# Exploring a nanobody's interface with a Vibrio monooxygenase

The target, an antibiotic biosynthesis monooxygenase from Vibrio (possibly one domain of it): MSNVYLLAEIEAKPGLSESLYTLLTTLVTESRKEEGCITYELLQDIEKEELFIMREEWKSEQALTEHQQTPHFQYFVTTAQELNLLDKLDVKSFKIVA

The starting binder, a nanobody: QVQLVESGGGLVQAGGSLRLSCTASGRTYVLQAMAWFRQAPGKERDRVSAIQTLFGSTWYHDSVKGRFTISRDNAKNTVYLQMNSLKPEDTAVYYCAAKRSYSFDDDEEYKYWGQGTQVTVSS

The two are predicted to dock like this:
Amino acid sequence: MSNVYLLAEIEAKPGLSESLYTLLTTLVTESRKEEGCITYELLQDIEKEELFIMREEWKSEQALTEHQQTPHFQYFVTTAQELNLLDKLDVKSFKIVA
Amino acid sequence: QVQLVESGGGLVQAGGSLRLSCTASGRTYVLQAMAWFRQAPGKERDRVSAIQTLFGSTWYHDSVKGRFTISRDNAKNTVYLQMNSLKPEDTAVYYCAAKRSYSFDDDEEYKYWGQGTQVTVSS
């Protein structure tokens, strides 16, 4: 059985870091309620306020698929697009090695 | 691992149509953009069209605008390229590619590639 570990690099356009922060904290709150969610943690770079990392751990790939179908995830997608919030979105998958 | 498998290539007369398919498998949840590239013999590989897997926005090279349409079936992890009004200069090997960032450009970021499918457009 393999948990899924993700780091999503999410960068706001200049001047939009507070808007993205607000949207992402709502996403954190709702995502943590999901049965398949082990970790959902938002980090912000201490020198570049536009740069965020979402550190995620899911019980399975199925749990992650279900997460991406939730109303709160869809709200994030729709709102980020409508408000043109993002400069960058990059998603990487990892395994724990230590 | 992410694997991409293309299908739908072939021989067609000028003015004809083909539909290419690309199905992604494996850890597809990291993919934020998918694209079609093409390479004719002796030429550089060029991006033809791209689509954001999550946001659905599309991009087209000027040489194919109005003739080609990219689309995605998220449930099947499949991207399509509908190619209409084909011209001999569209002859190339077409490659499906994908990357973990959602921008269309930065071609070096496309790290996942299919093996390609030949499209030949005869006069």

The site spans the target's strand residues V4, L6 and D87 to S93, its loop residue L86, and its helical residues E61, L64, F73, V77, A80 and Q81. The nanobody meets it with Y29, V30 and Q32 in CDR1, L54 and F55 in CDR2, and R100, S101 and Y102 in CDR3. Numbering is sequential along each chain and follows no antibody scheme.

All structures here are computed, so every binding effect is a prediction, not a measurement. Each round makes changes to the template, the best binder so far.

## Round 1: L54N/S101E

Would L54N/S101E be preferred over the template? No, it is predicted to bind far worse.

Binder L54 rests against target F73 and V77, and binder S101 against target D90. Asparagine would bring a polar amide to a greasy patch, and glutamate would put one acid beside another. Either could be costly, but the variant has no reliable pose to show which.

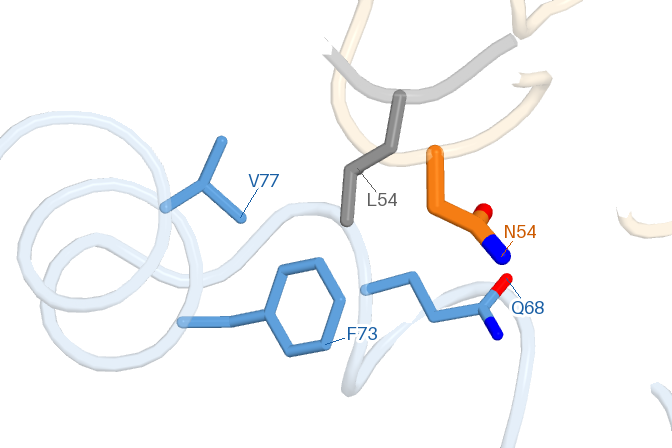
L54N near target Q68, F73 and V77, with the old side chain gray, the new one orange and target residues blue. Each close-up shows one of several predicted models, with close polar atoms joined by dashes; the discussion ignores those that don't recur across predictions.

## Round 2: L54F/F55Y

Is L54F/F55Y a favourable change? No, the prediction is strongly unfavourable.

Binder F55 lies against target V77, Q81 and L89. Tyrosine adds a hydroxyl to this largely nonpolar contact, while phenylalanine enlarges position 54. The neighbours may lack room to grow, though the variant's placement is too uncertain to tell.

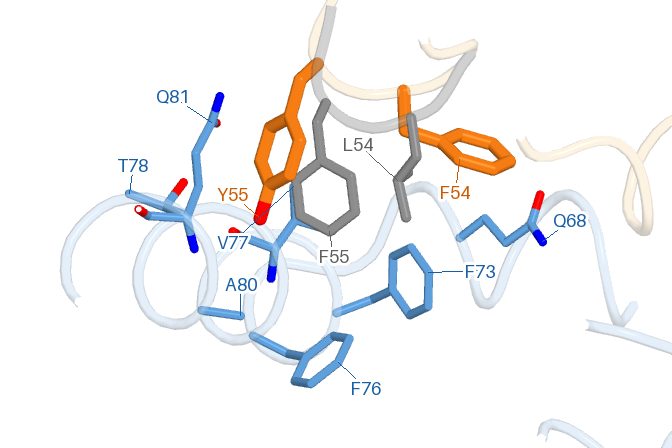
L54F/F55Y laid onto the template's pose, near target F73, V77, A80 and Q81.

## Round 3: Y29M/R100I

Does Y29M/R100I increase binding, decrease it or leave it unchanged? Predicted binding decreases sharply.

Binder Y29 nestles among target V4, L6, E61 and L64 and hydrogen-bonds to S93. Methionine is hydrophobic but lacks the flat ring. Isoleucine removes binder R100's positive charge from beside target K92, yet any benefit is hidden in a pair that finds no dependable pose.

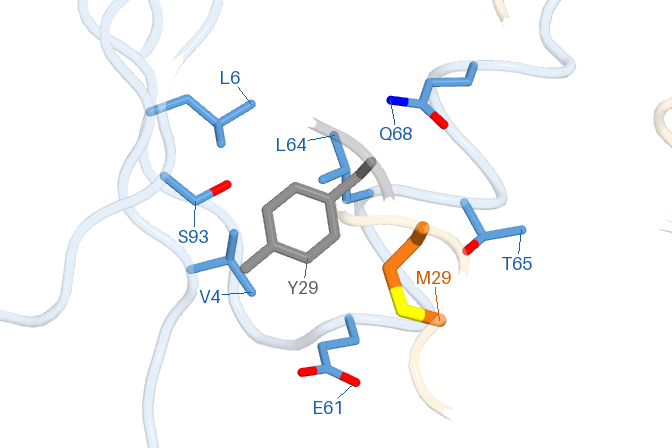
Y29M near target V4, L6, E61, L64 and S93.

## Round 4: Y29N/R100M

Is Y29N/R100M worth making? Probably not; binding is predicted to fall a long way.

Asparagine is small and polar, and would probably leave target V4, L6 and L64 poorly covered. Methionine keeps much of binder R100's reach without its charge. The complex is again unresolved, and loss of the ring at 29 is a suspect shared with round 3.

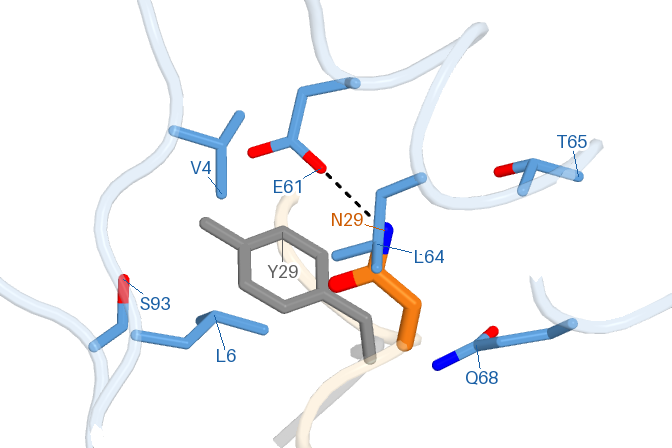
Y29N near target V4, L6, L64 and S93.

## Round 5: R27T/V30Y

Would R27T/V30Y hurt binding? Yes, it is predicted to hurt badly.

Binder R27 only grazes target E61 and S93, whereas binder V30 sits snugly against V91 and S93. A bulky tyrosine could push CDR1 away from that strand, although without a trustworthy pose the threonine cannot be cleared.

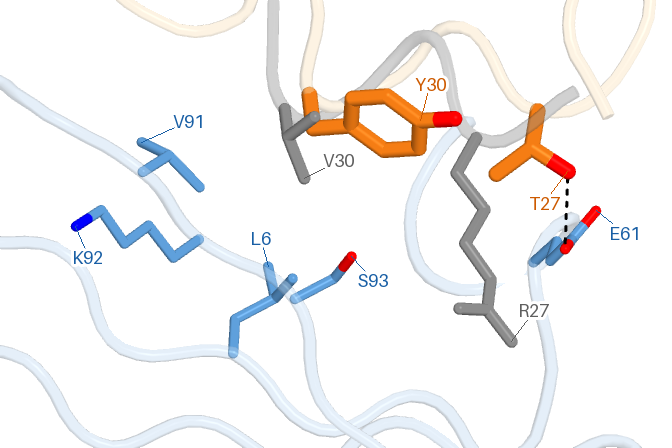
R27T/V30Y near target L6, E61, V91 and S93.

## Round 6: V30I/L54I

Would V30I/L54I engage the target better? No, the template is predicted to bind better.

Both changes are conservative: position 30 gains a carbon beside target V91, and position 54 shifts its branch point beside F73 and V77. The loss is milder than the earlier ones, but the pose is still uncertain. Shape may matter here as well as hydrophobicity.

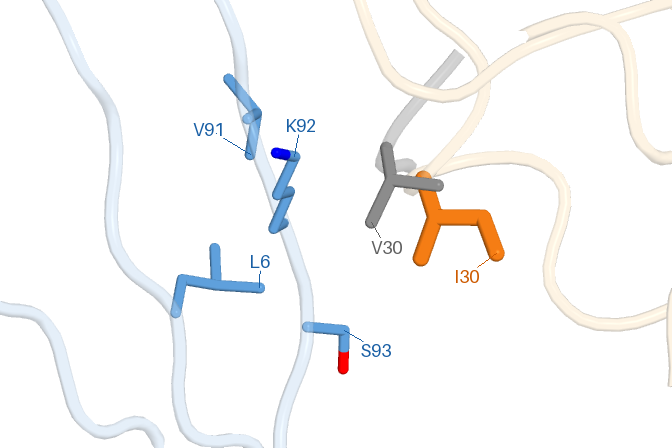
V30I near target L6, V91, K92 and S93.

## Round 7: Y29E/V30D

Could Y29E/V30D count as favourable? No, it is predicted to be very unfavourable.

Two acids replace binder side chains that cover target V4, L6, L64 and V91. Burying charge is expensive because it sheds bound water, and target E61 could also repel the glutamate. That may be why no convincing complex emerges.

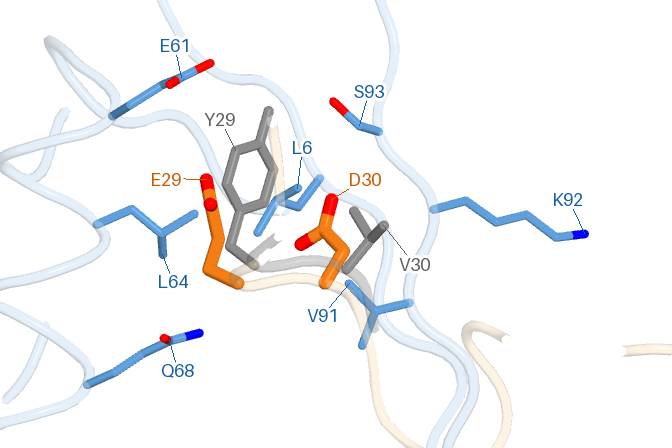
Y29E/V30D laid onto the template's pose, near target L6, E61, L64 and V91.

## Round 8: L54R/S101F

Which way does L54R/S101F move binding? It brings a large predicted decrease.

Arginine would carry charge onto target F73 and V77, and phenylalanine would set a large nonpolar ring by the acidic D90. Both look mismatched, though the variant cannot be placed well enough to separate them.

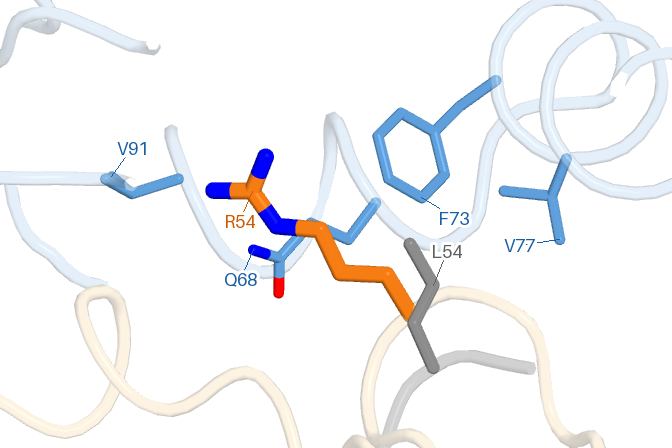
L54R near target Q68, F73, V77 and V91.

## Round 9: R27K/Y29W

Is there anything to gain from R27K/Y29W? Probably not; binding is predicted to fall.

Lysine preserves the binder's positive charge near target E61, and tryptophan keeps position 29 aromatic. The drop is smaller than with the nonaromatic replacements, but the pose remains doubtful. A double ring may fit awkwardly among target V4, L6 and L64.

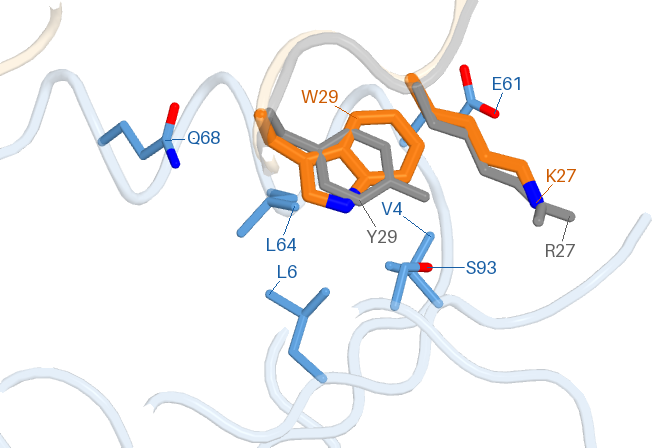
R27K/Y29W near target V4, L6, E61 and L64.

## Round 10: Y29M/L54K

Would Y29M/L54K weaken the binder's hold? Yes, severely, according to the prediction.

The pair disturbs two hydrophobic contacts, taking the ring away from target L6 and L64 and bringing charge to F73 and V77. No clear pose results. Methionine at 29 has now fared poorly with two different partners, which raises suspicion without isolating its effect.

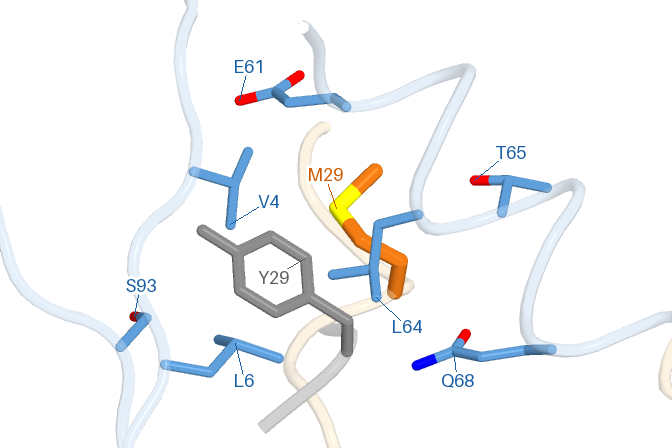
Y29M near target V4, L6, L64 and Q68.

## Round 11: S57K/S101N

Is S57K/S101N preferable to the template? No; neither is predicted to bind appreciably better.

Binder S57 brushes target Q81, and the lysine makes no lasting contact. N101 trades serine's close contact with target D90 for glancing ones with K88, L89 and D90. These binder positions seem to tolerate some polar substitution, and the template stays as it is.

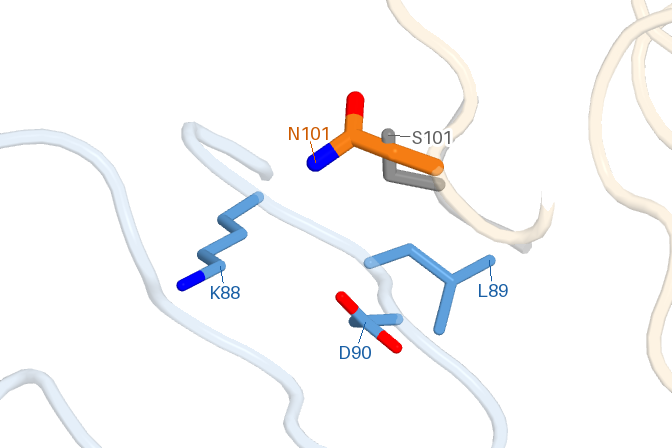
S101N near target K88, L89 and D90.

## Round 12: R27D/Y29E

Might R27D/Y29E be favourable? No, a large loss of binding is predicted.

Both new acids would lie near target E61, and the glutamate replaces a ring that covers nonpolar surface. Repulsion and lost packing are plausible causes, though the variant never settles into a reliable pose.

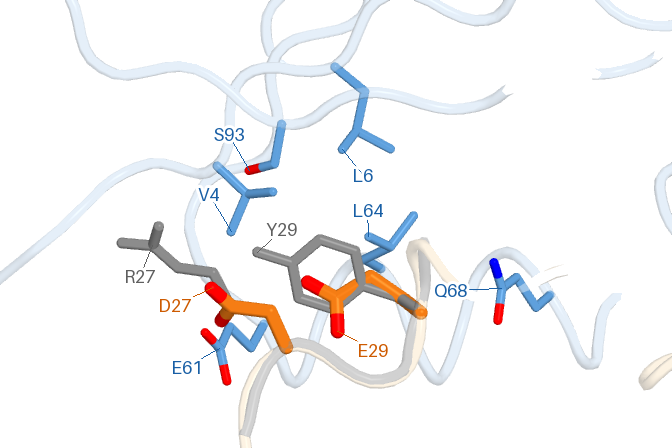
R27D/Y29E laid onto the template's pose, near target L6, E61, L64 and S93.

## Round 13: R27N/Y102P

Does binding rise, fall or hold with R27N/Y102P? It is predicted to fall steeply.

Binder Y102 lies along target L86, K88 and L89, hydrogen-bonds to the L86 backbone, and pairs its own backbone with L89. Proline has neither an aromatic ring nor a backbone NH to donate. It seems a likelier cause than the peripheral R27N, but there is no firm pose to check.

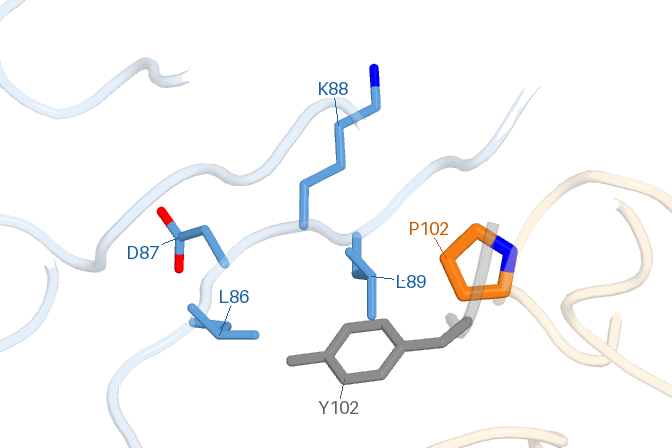
Y102P near target L86, D87, K88 and L89.

## Round 14: F55W/Y102K

Is F55W/Y102K worth a try? Probably not; the expected loss of binding is large.

Tryptophan may crowd the space binder F55 fills between target V77, Q81 and L89. Lysine gives up the ring at 102 and brings positive charge toward target K88. The modelled placement is too unsure to apportion blame.

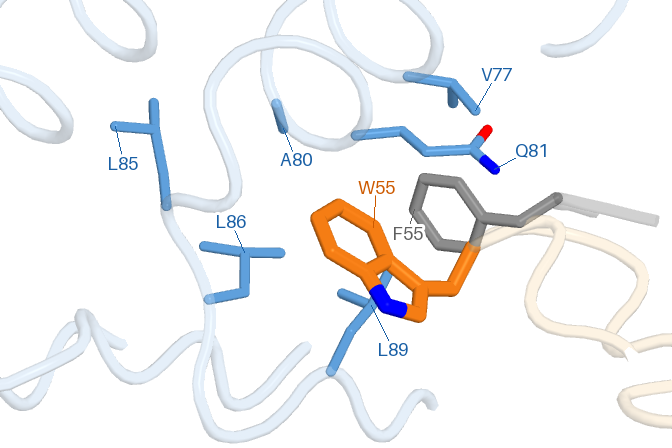
F55W near target V77, A80, Q81, L86 and L89.

## Round 15: R100T/Y102W

Would R100T/Y102W hurt binding? No, it is predicted to help, and this variant becomes the template.

Binder T100 keeps the backbone hydrogen bond with target V91, gains a hydrogen bond to D90, and removes the like charge beside K92. Binder W102 keeps the backbone pairing with L89, extends its contact to D87, and hydrogen-bonds to that residue's backbone instead of L86's. Elsewhere, binder Y29 loses its hydrogen bond to target S93.

Charge relief, the new bond to D90 and the broader ring could all contribute. Isoleucine and methionine also removed the charge at 100, but each came with loss of the ring at 29.

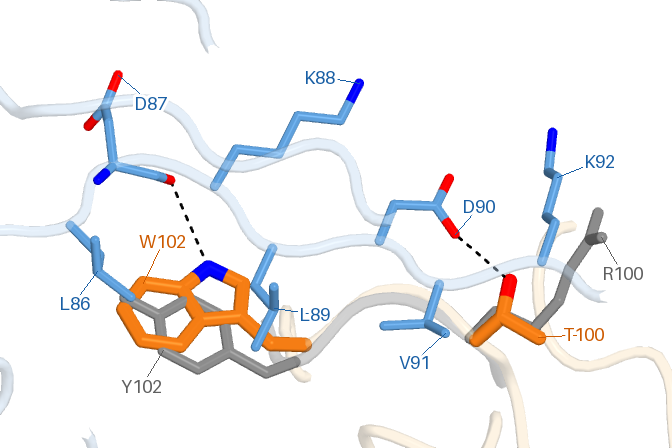
R100T/Y102W along target L86 to K92.

## Round 16: Y29F/W102F

Would Y29F/W102F be preferred over the template? Yes, it is predicted to bind better, and it is carried forward with T100.

Binder F29 touches the same target residues as the tyrosine: V4, L6, E61 and L64. The hydroxyl had already lost its S93 partner, so dropping it may spare the cost of burying an unpaired polar group. Binder F102 gives up the hydrogen bond to target D87 but keeps contact with L86 through L89 and the backbone pairing.

The rings seem to matter more than their polar groups, though neither change can take the credit alone.

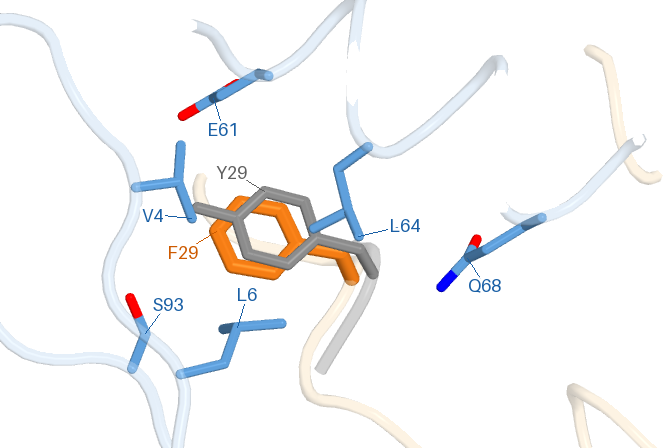
Y29F near target V4, L6, E61, L64 and S93.

## Round 17: V30T/S101R

Is V30T/S101R a favourable change? No, it is predicted to be much worse, and the template stands.

Binder T30 still meets target V91 and S93 and also reaches K92, but it swaps a methyl for a hydroxyl. Binder R101 forms a salt bridge with target D90 while coming close to the like-charged K88. Repulsion, or added polarity against V91, may outweigh the bridge; the contacts alone do not explain so large a loss.

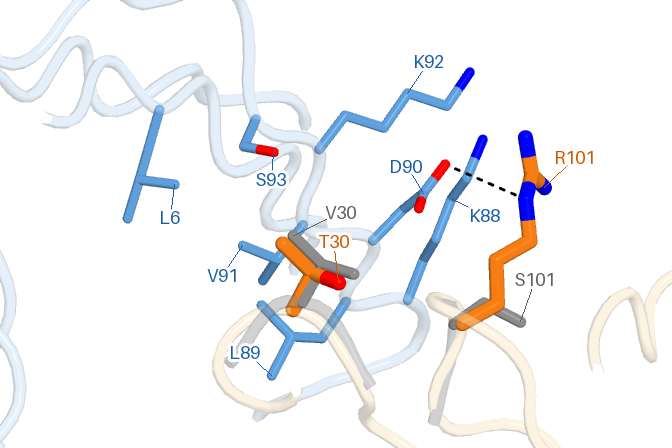
V30T/S101R near target K88, D90, V91, K92 and S93.

## What does this target want from a binder?

The best design comes from round 16 and differs from the start by Y29F/R100T/Y102F: QVQLVESGGGLVQAGGSLRLSCTASGRTFVLQAMAWFRQAPGKERDRVSAIQTLFGSTWYHDSVKGRFTISRDNAKNTVYLQMNSLKPEDTAVYYCAAKTSFSFDDDEEYKYWGQGTQVTVSS

It is predicted to bind far better than the starting nanobody, with moderate confidence in the modelled interface.

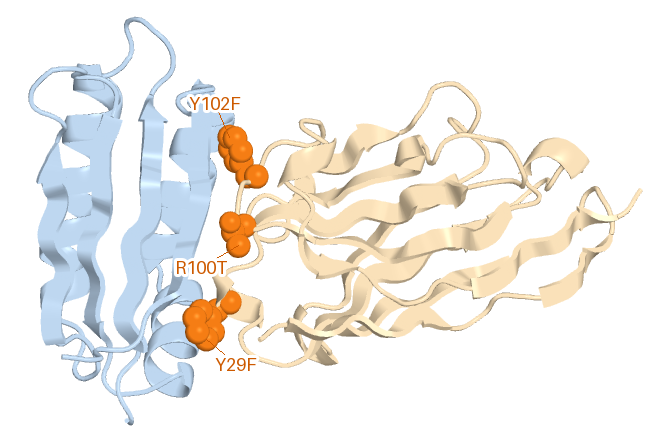
The whole final complex, with the target pale blue, the binder pale orange and side chains that differ from the start as orange spheres.

Because every change came in a pair, preferences at single positions are inferences. The predictions favor phenylalanine at binder position 29, against target V4, L6 and L64, and at 102, along L86 to L89. They favor backbone pairing from binder 100 and 102 to target V91 and L89, with a short, neutral threonine at 100 to hydrogen-bond to D90.

They also favor keeping the binder's hydrophobic V30 against target V91, L54 against F73, and F55 against V77, L86 and L89. Binder Q32, never varied, meets L89 and V91. Position 101 appears to suit a small, neutral polar side chain. At the edges, binder R27 and S57 end up hydrogen-bonded to target S93 and Q81, respectively.

The predictions argue against charge on the hydrophobic patches, acids near target E61, extra bulk at binder 30, 54 or 55, and losing the ring at 29 or 102. Positive charge near target K88 or K92 also looks risky, even when it offers a salt bridge to D90.